Engineer: The target is a bacterial Hpt domain-containing protein, possibly just one domain of it: MFDLNKVMEMVEGDKELLKELLNLFFSDYPEKLAKIHHALEKNDAKTVYETAHSLKGACGNLGLSRAYNLSLEIEKMCKEGKLERVEEAYKKLVKELDEFKQFVSDINL

The starting design is an 83-residue minibinder: MSLQEEALKILKSLLSKMEKNPKSPPSYIRIAKWLIEMLGEAGDDLETIMQMANIAEQVLRQTKDEEGIKAIIKLKKEIEEAM

A model of the two together, with the target as the first chain:
């Protein structure tokens, strides 16, 4: 379950800043997920690692603990040379971020 | 508006708020760093990104945020290596 209280604390109650940051994230994450998927098809562990690292940072800033941990798992699998294990974590990450986007849409900030 | 244009607009607005408010929240520094990193990841104009990092550093020094100053100096070195 998502906790927008942590995100609102990050922006010190500035609702307009929060809306801008969330909109930016919603424009950014689908492109990064697509980049990970394409890199997986090419067996490009470096690109998977770097892109997951970027998503991990964004998720951490937004207090998205599950998405953060999934991104971290992907990073670790890349470092261990276990790219074949990434697909399952990737699918969960896609679902988690899409659910977050839907959740934010439903609460109509 | 592109992702980079949106990130830059938010960053400029945030840095302006931080400049006007000497008690800027510590989380604003984390947000500024995030936006600068996003701009750098996009491979945009690194000179412009460095200029934004310099403004962020100036703000951090005005607020005497020592940990923020260390973080932004590290980020600036990474940007310089990319240039």
């Amino acid at each position: 379950m998502f906790d927008l209280n942590k995100v609102m604390e990050m922006v010190e109650g500035d609702k307009e800043l929060l809306k801008e940051l969330l909109n930016l994230f919603f424009s950014d994450y689908p492109e990064k997920l697509a980049k990970i998927h394409h890199a997986l098809e090419k067996n490009d562990a470096k690109t998977v690692y770097e892109t997951a690292h970027s998503l991990k940072g964004a998720c951490g800033n937004l207090g998205l603990s599950r998405a953060y941990n999934l991104s971290l798992e992907i990073e670790k699998m890349c470092k261990e040379g276990k790219l074949e294990r990434v697909e399952e974590a990737y699918k969960k990450l896609v679902k988690e971020l899409d659910e977050f986007k839907q959740f934010v849409s439903d609460i109509n900030l | 508006m592109s992702l980079q244009e949106e990130a830059l607009k938010i960053l400029k607005s945030l840095l302006s708020k931080m400049e006007k408010n000497p008690k800027s929240p510590p989380s604003y520094i984390r947000i500024a760093k995030w936006l600068i990193e996003m701009l750098g990841e996009a491979g945009d104009d690194l000179e412009t990104i460095m200029q934004m990092a310099n403004i962020a550093e100036q703000v951090l020094r005005q607020t005497k945020d020592e940990e923020g100053i260390k973080a932004i100096i590290k980020l600036k070195k990474e940007i310089e290596e990319a240039m």

Where does it sit on the target?

Analyst: On a mostly helical surface, where the target's hydrophobic Met10, Val11, Leu17, Leu21, Leu24, Ala58 and Leu62 lie among charged residues such as Glu12, Asp14, Asp28 and Lys32. The binder meets it with helices 1 and 2 and the loop between them. All structures and binding effects discussed here are computed, not measured.

Engineer: Does editing the binder with p.Leu3Val/p.Lys33Tyr improve affinity?

Analyst: Yes, predicted affinity improves, and this becomes the working design. In helix 1, the shorter Val3 still rests against the target's Ser27 and Asp28 but no longer reaches Leu24. Binder position 33, in helix 2, has no lasting target contact before or after. The contacts don't explain the gain.

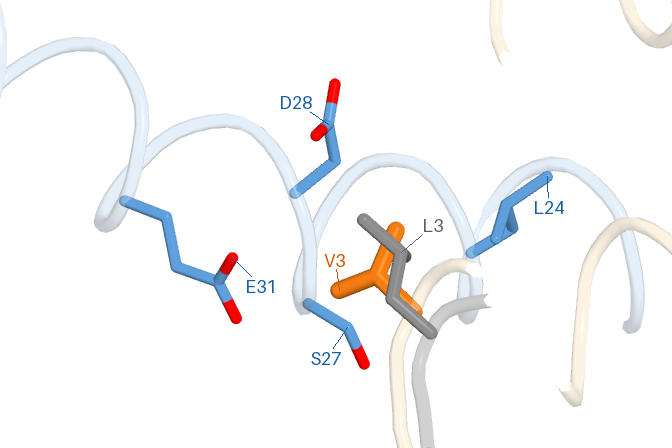
The p.Leu3Val edit, with the old side chain gray, the new one orange, and target Leu24, Ser27, Asp28 and Glu31 blue. Dashes in these pictures mark polar contacts in a single prediction; a bond that most other predictions lack is treated as absent in the text.

Engineer: How does p.Arg30Glu/p.Met38Arg rank against the working design?

Analyst: Below it in predicted binding. In helix 2, position 30 only grazes target Met10 either way. Arg38 trades methionine's packing against target Leu24 for a salt bridge to Asp28, and brings its positive charge near target Lys32. That trade may be unfavorable, even though binder Glu41 gains a bridge to Lys32.

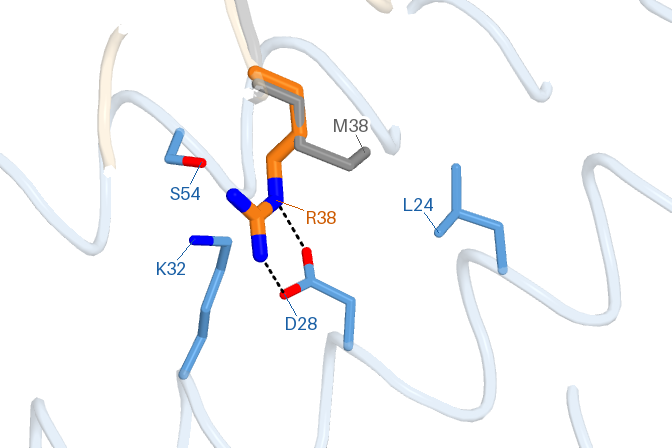
The p.Met38Arg edit beside target Leu24, Asp28 and Lys32.

Engineer: I'm considering ordering p.Ser27Thr/p.Tyr28Phe. Does it bind better or worse?

Analyst: Neither; it is predicted to be about the same, so the working design stays. In binder helix 2, Thr27 keeps serine's hydrogen bond to the backbone of target Met10. Phe28 keeps a ring against target Val11 and Leu17 and also touches Glu12. Preserving the hydroxyl at 27 and the ring at 28 seems sufficient.

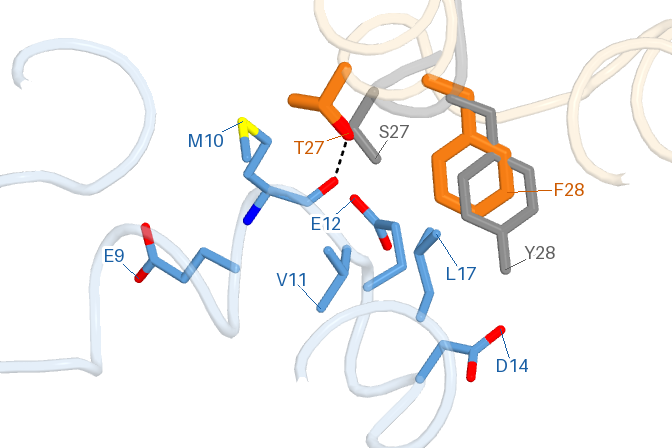
The p.Ser27Thr/p.Tyr28Phe edits with target Met10, Val11, Glu12 and Leu17.

Engineer: Does p.Glu6Phe/p.Ile31Tyr raise affinity?

Analyst: No, computed affinity drops. Phe6, in helix 1, keeps contact with target Leu24 and adds Asn23. In helix 2, Ile31 sits against target Met10 and Leu21; tyrosine also reaches Val11 and Asn61, hydrogen bonding to the latter's backbone. Despite that reach, a bulky polar ring may fit this hydrophobic patch poorly.

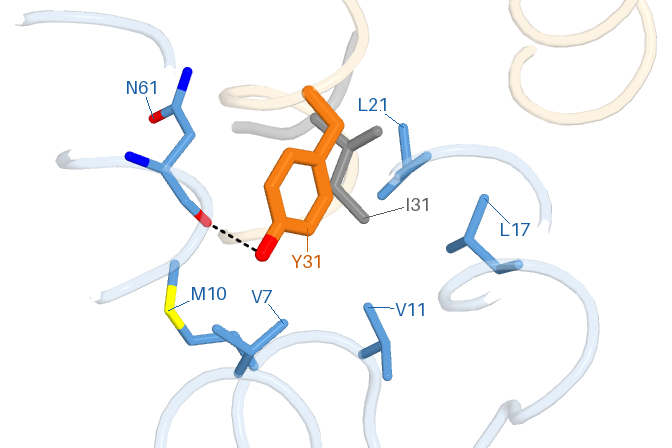
The p.Ile31Tyr edit among target Met10, Val11, Leu21 and Asn61.

Engineer: Where does p.Val3His/p.Ile31Tyr rank?

Analyst: Below the working design, as modelled. His3 touches target Leu24 and Ser27 but leaves Asp28, while Tyr31 gives up target Met10 for Val11 and Asn61. New contacts from binder Leu14 to target Leu17 and binder Arg30 to target Asn61 don't compensate. Tyr31 is the shared suspect, though it isn't tested alone.

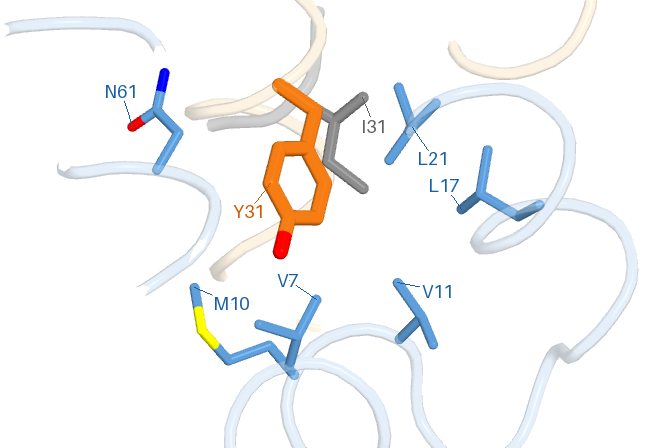
The p.Ile31Tyr edit with target Met10, Leu17, Leu21 and Asn61.

Engineer: Would p.Ile31Met/p.Glu41Leu bind better or worse?

Analyst: Far worse, by prediction. Met31 extends its contacts to target Val11 and Leu17, and binder Trp34 picks up target Phe25. But Leu41, in helix 2, cannot make glutamate's hydrogen bond to target Ser54. Losing that polar anchor, methionine's greater flexibility, or both could be responsible.

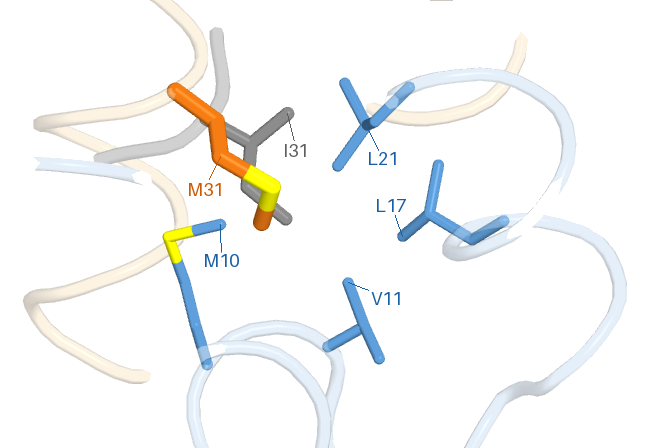
The p.Ile31Met edit near target Met10, Val11, Leu17 and Leu21.

Engineer: Is affinity higher with p.Trp34Ile/p.Glu41Tyr?

Analyst: No, it is expected to fall sharply. In the working design, Trp34 of helix 2 spans target Leu21, Ala58, Asn61 and Leu62, and binder Glu41 bonds to target Ser54. The edited binder cannot be placed reliably, so its contacts are unknown. Isoleucine is plausibly too small to replace the indole, but either edit could contribute.

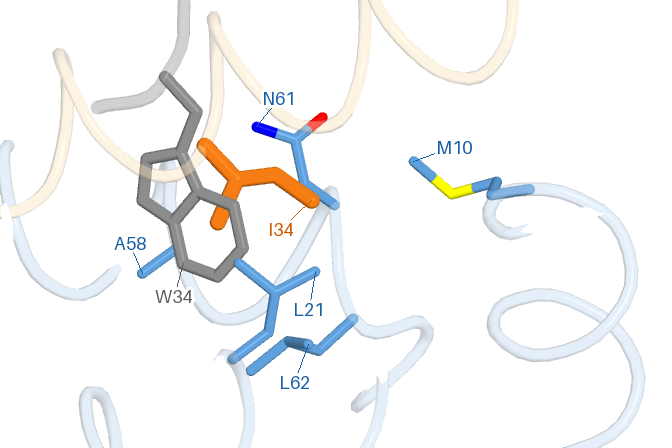
The p.Trp34Ile edit with target Leu21, Ala58, Asn61 and Leu62.

Engineer: How does p.Ile10Arg/p.Ser27Gln compare with the working design?

Analyst: Its predicted binding ranks far below. In helix 1, Arg10 loses isoleucine's packing against target Glu20 and Leu24. Gln27 touches target Glu12 instead of bonding to the Met10 backbone. The binder shifts: its Val3 and Ala7 lose their contacts, while its Gln51 and Met52 meet target Leu24. The original side chains probably help hold the helices in register.

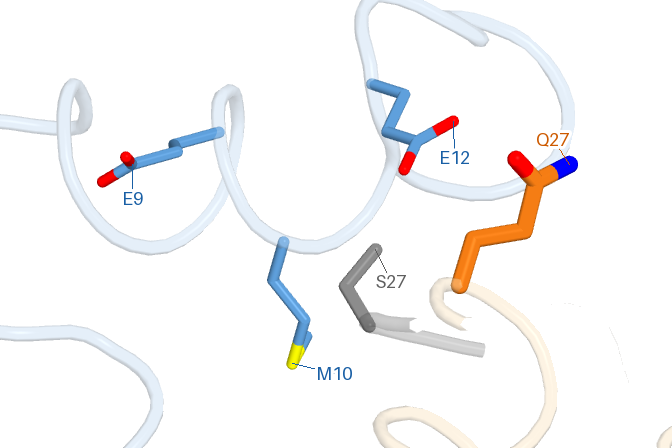
The p.Ser27Gln edit beside target Glu9, Met10 and Glu12.

Engineer: If I order p.Gly40Leu/p.Leu60Ala, should I expect better or worse binding?

Analyst: Better, according to the prediction, and both edits join the working design. Neither position 40 in helix 2 nor 60 in helix 3 touches the target consistently, before or after, although binder Glu41 gains a salt bridge to target Lys32. Replacing glycine may steady helix 2, but the two edits' effects can't be separated.

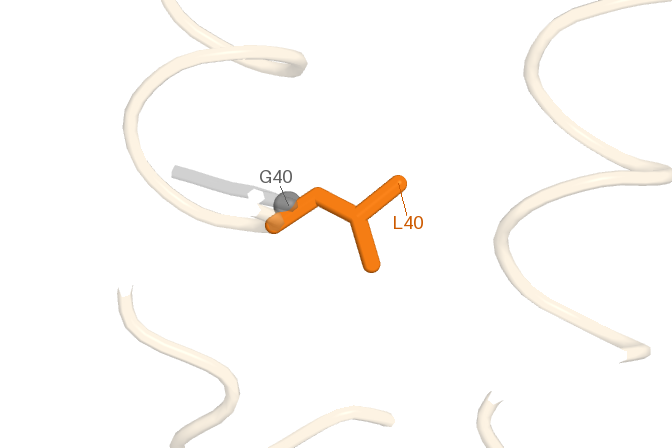
The p.Gly40Leu edit, with no target residue near enough to draw.

Engineer: Does p.Glu6Asp/p.Pro25Glu improve on that affinity?

Analyst: No, modelled affinity drops. The shorter Asp6 scarcely reaches target Leu24, where glutamate packs. In the binder's loop, Glu25 touches target Glu12 as proline does, but puts negative charges together. Weaker packing, repulsion and a looser loop are all plausible costs.

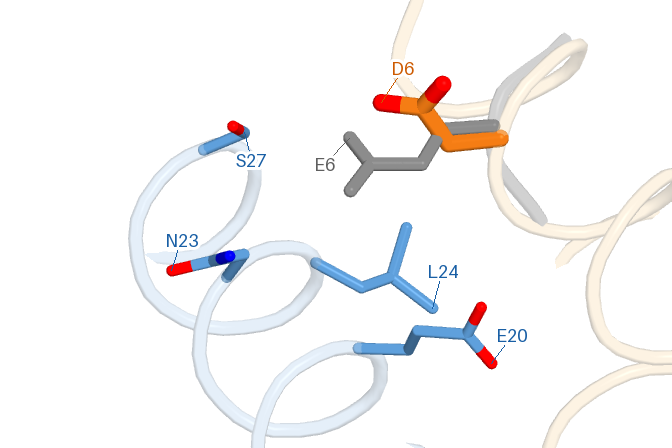
The p.Glu6Asp edit near target Glu20, Asn23 and Leu24.

Engineer: How should p.Ile31Phe/p.Glu41Arg be ranked?

Analyst: Below the working design in computed binding. Phe31 adds contact with target Asn61, while Arg41 loses the links to target Lys32 and Ser54. Binder Trp34 trades target Asn61 and Leu62 for Phe25, and binder Tyr28 leaves target Glu12. The new ring may crowd the tryptophan, and arginine is a poor partner for lysine.

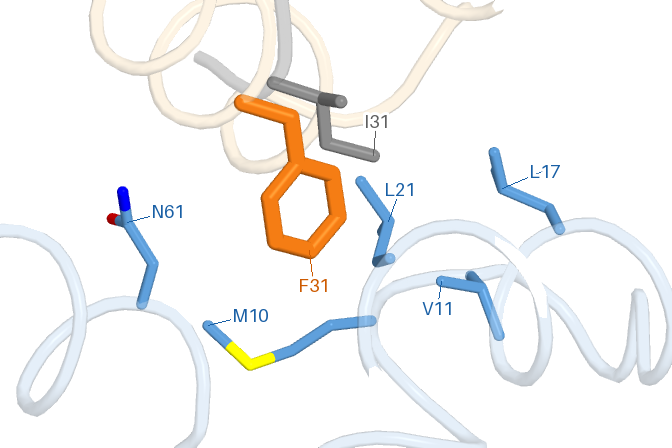
The p.Ile31Phe edit among target Met10, Val11, Leu21 and Asn61.

Engineer: Is p.Val3Asp/p.Lys17Arg a better or worse binder?

Analyst: Worse, as predicted. In helix 1, Arg17 preserves lysine's salt bridge to target Asp14. Asp3 touches target Leu24 and hydrogen bonds to target Ser27, but lies near the similarly charged Glu31. Binder Ile10 also loses target Leu24, while binder Trp34 gains target Phe25. Repulsion and disturbed packing may outweigh the new bond.

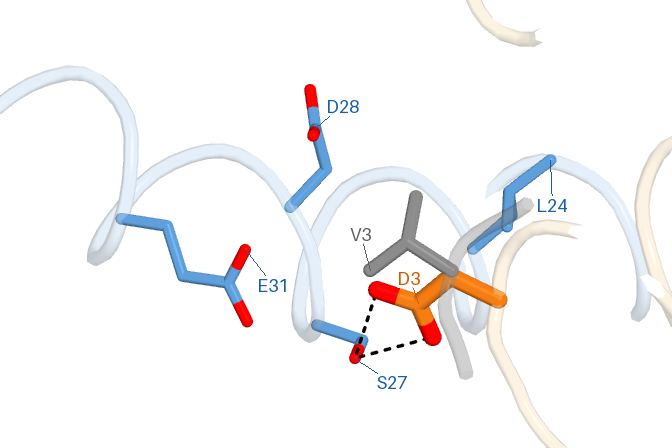
The p.Val3Asp edit with target Leu24, Ser27, Asp28 and Glu31.

Engineer: Does p.Ala7Met/p.Lys17Leu strengthen binding?

Analyst: No, predicted affinity falls steeply. Met7, in helix 1, meets target Leu24 as alanine does, but binder Val3 loses target Asp28. Leucine at binder position 17 forfeits the bridge to target Asp14. Extra bulk at 7 may push the helix outward, and the missing bridge could add to the cost.

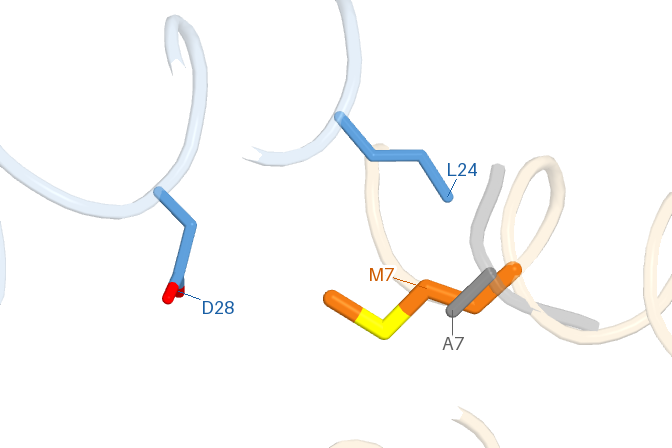
The p.Ala7Met edit beside target Leu24 and Asp28.

Engineer: Where does p.Ala7Leu/p.Leu14Ile stand?

Analyst: Far below the working design in modelled binding. Leu7 still meets target Leu24, and Ile14, also in helix 1, makes fuller contact with target Leu17. Yet binder Val3 leaves target Ser27 and Asp28, and binder Met38 leaves target Leu24. Again, a larger residue at 7 seems to act as a wedge.

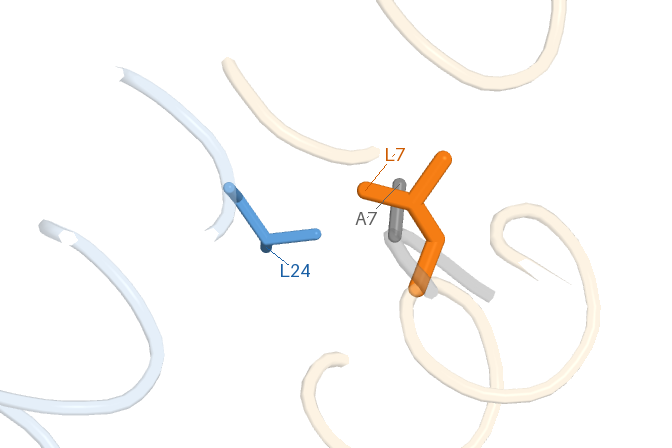
The p.Ala7Leu edit next to target Leu24.

Engineer: Would ordering p.Val3Arg/p.Tyr28Lys get me tighter or weaker binding?

Analyst: Weaker, the prediction says. Arg3 forms salt bridges with target Asp28 and Glu31. Lys28 forms one with target Glu12, but loses tyrosine's contact with Leu17 and its bond to the Val11 backbone. Binder Trp34 also swaps target Asn61 and Leu62 for Phe25. Charge pairs, which compete with water, may not repay the lost packing.

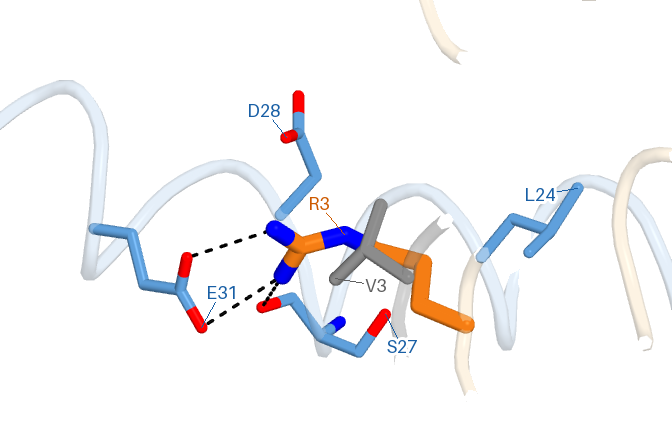
The p.Val3Arg edit near target Ser27, Asp28 and Glu31.

Engineer: Does p.Glu6Phe/p.Lys17Phe improve affinity?

Analyst: No, computed affinity is steady, and the working design stays. Phe6 spreads from target Leu24 to Glu20 and Asn23, while Phe17 loses the bridge to target Asp14. Either the effects offset each other or both are small. This suggests that Tyr31 and Met7 are the likelier problems in their earlier pairings.

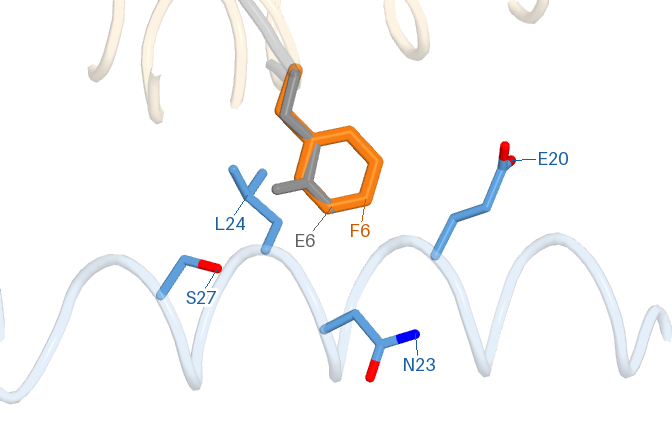
The p.Glu6Phe edit with target Glu20, Asn23 and Leu24.

Engineer: How does p.Glu6Asp/p.Met38Ser rank?

Analyst: Below the working design in expected binding. Binder Glu6 and Met38 both rest against target Leu24, whereas Asp6 just brushes it and Ser38 makes no stable target contact. Shortening both probably leaves that leucine less well covered.

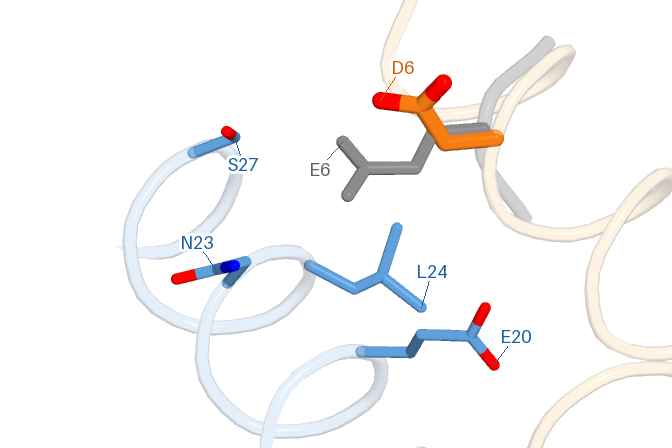
The p.Glu6Asp edit beside target Asn23, Leu24 and Ser27.

Engineer: Which design is best overall?

Analyst: The one carrying p.Leu3Val/p.Lys33Tyr/p.Gly40Leu/p.Leu60Ala. It is predicted to bind far better than the start, and its interface is modelled with confidence. Its sequence is: MSVQEEALKILKSLLSKMEKNPKSPPSYIRIAYWLIEMLLEAGDDLETIMQMANIAEQVARQTKDEEGIKAIIKLKKEIEEAM

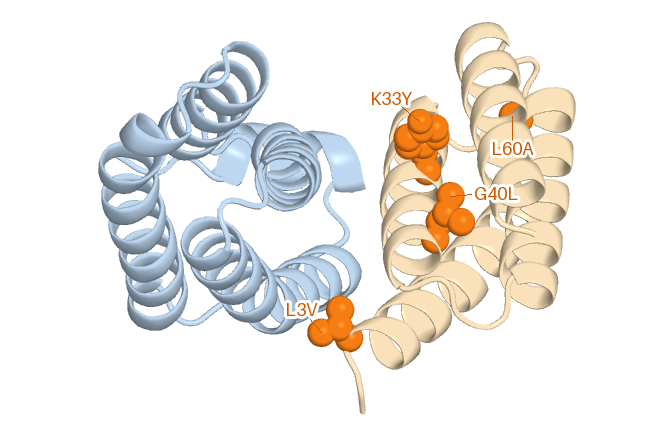
The final complex, with the target pale blue, the binder pale orange, and side chains that differ from the start as orange spheres.

Engineer: What does this target want from a binder?

Analyst: The edits come in pairs, so individual preferences are inferences. The predictions favor enclosing target Leu24 with the binder's small Ala7, hydrophobic Ile10 and Met38, and a residue at 6 with more reach than aspartate. Compact Val3 suits the adjoining acidic edge.

Along binder helix 2, they favor a small hydroxyl at 27 for the target's Met10 backbone, an aromatic ring at 28 against target Val11 and Leu17, and isoleucine at 31 against target Met10 and Leu21. They also favor tryptophan at 34 across target Leu21, Ala58, Asn61 and Leu62, and glutamate at 41 facing target Lys32 and Ser54. Binder Lys17 appears replaceable, at least alongside Phe6, and edits outside the interface, such as Leu40 with Ala60, can help.

The predictions disfavor bulk at binder position 7, longer or aromatic side chains at 31, acids near target Glu12 or Glu31, and giving up hydrophobic packing for extra salt bridges.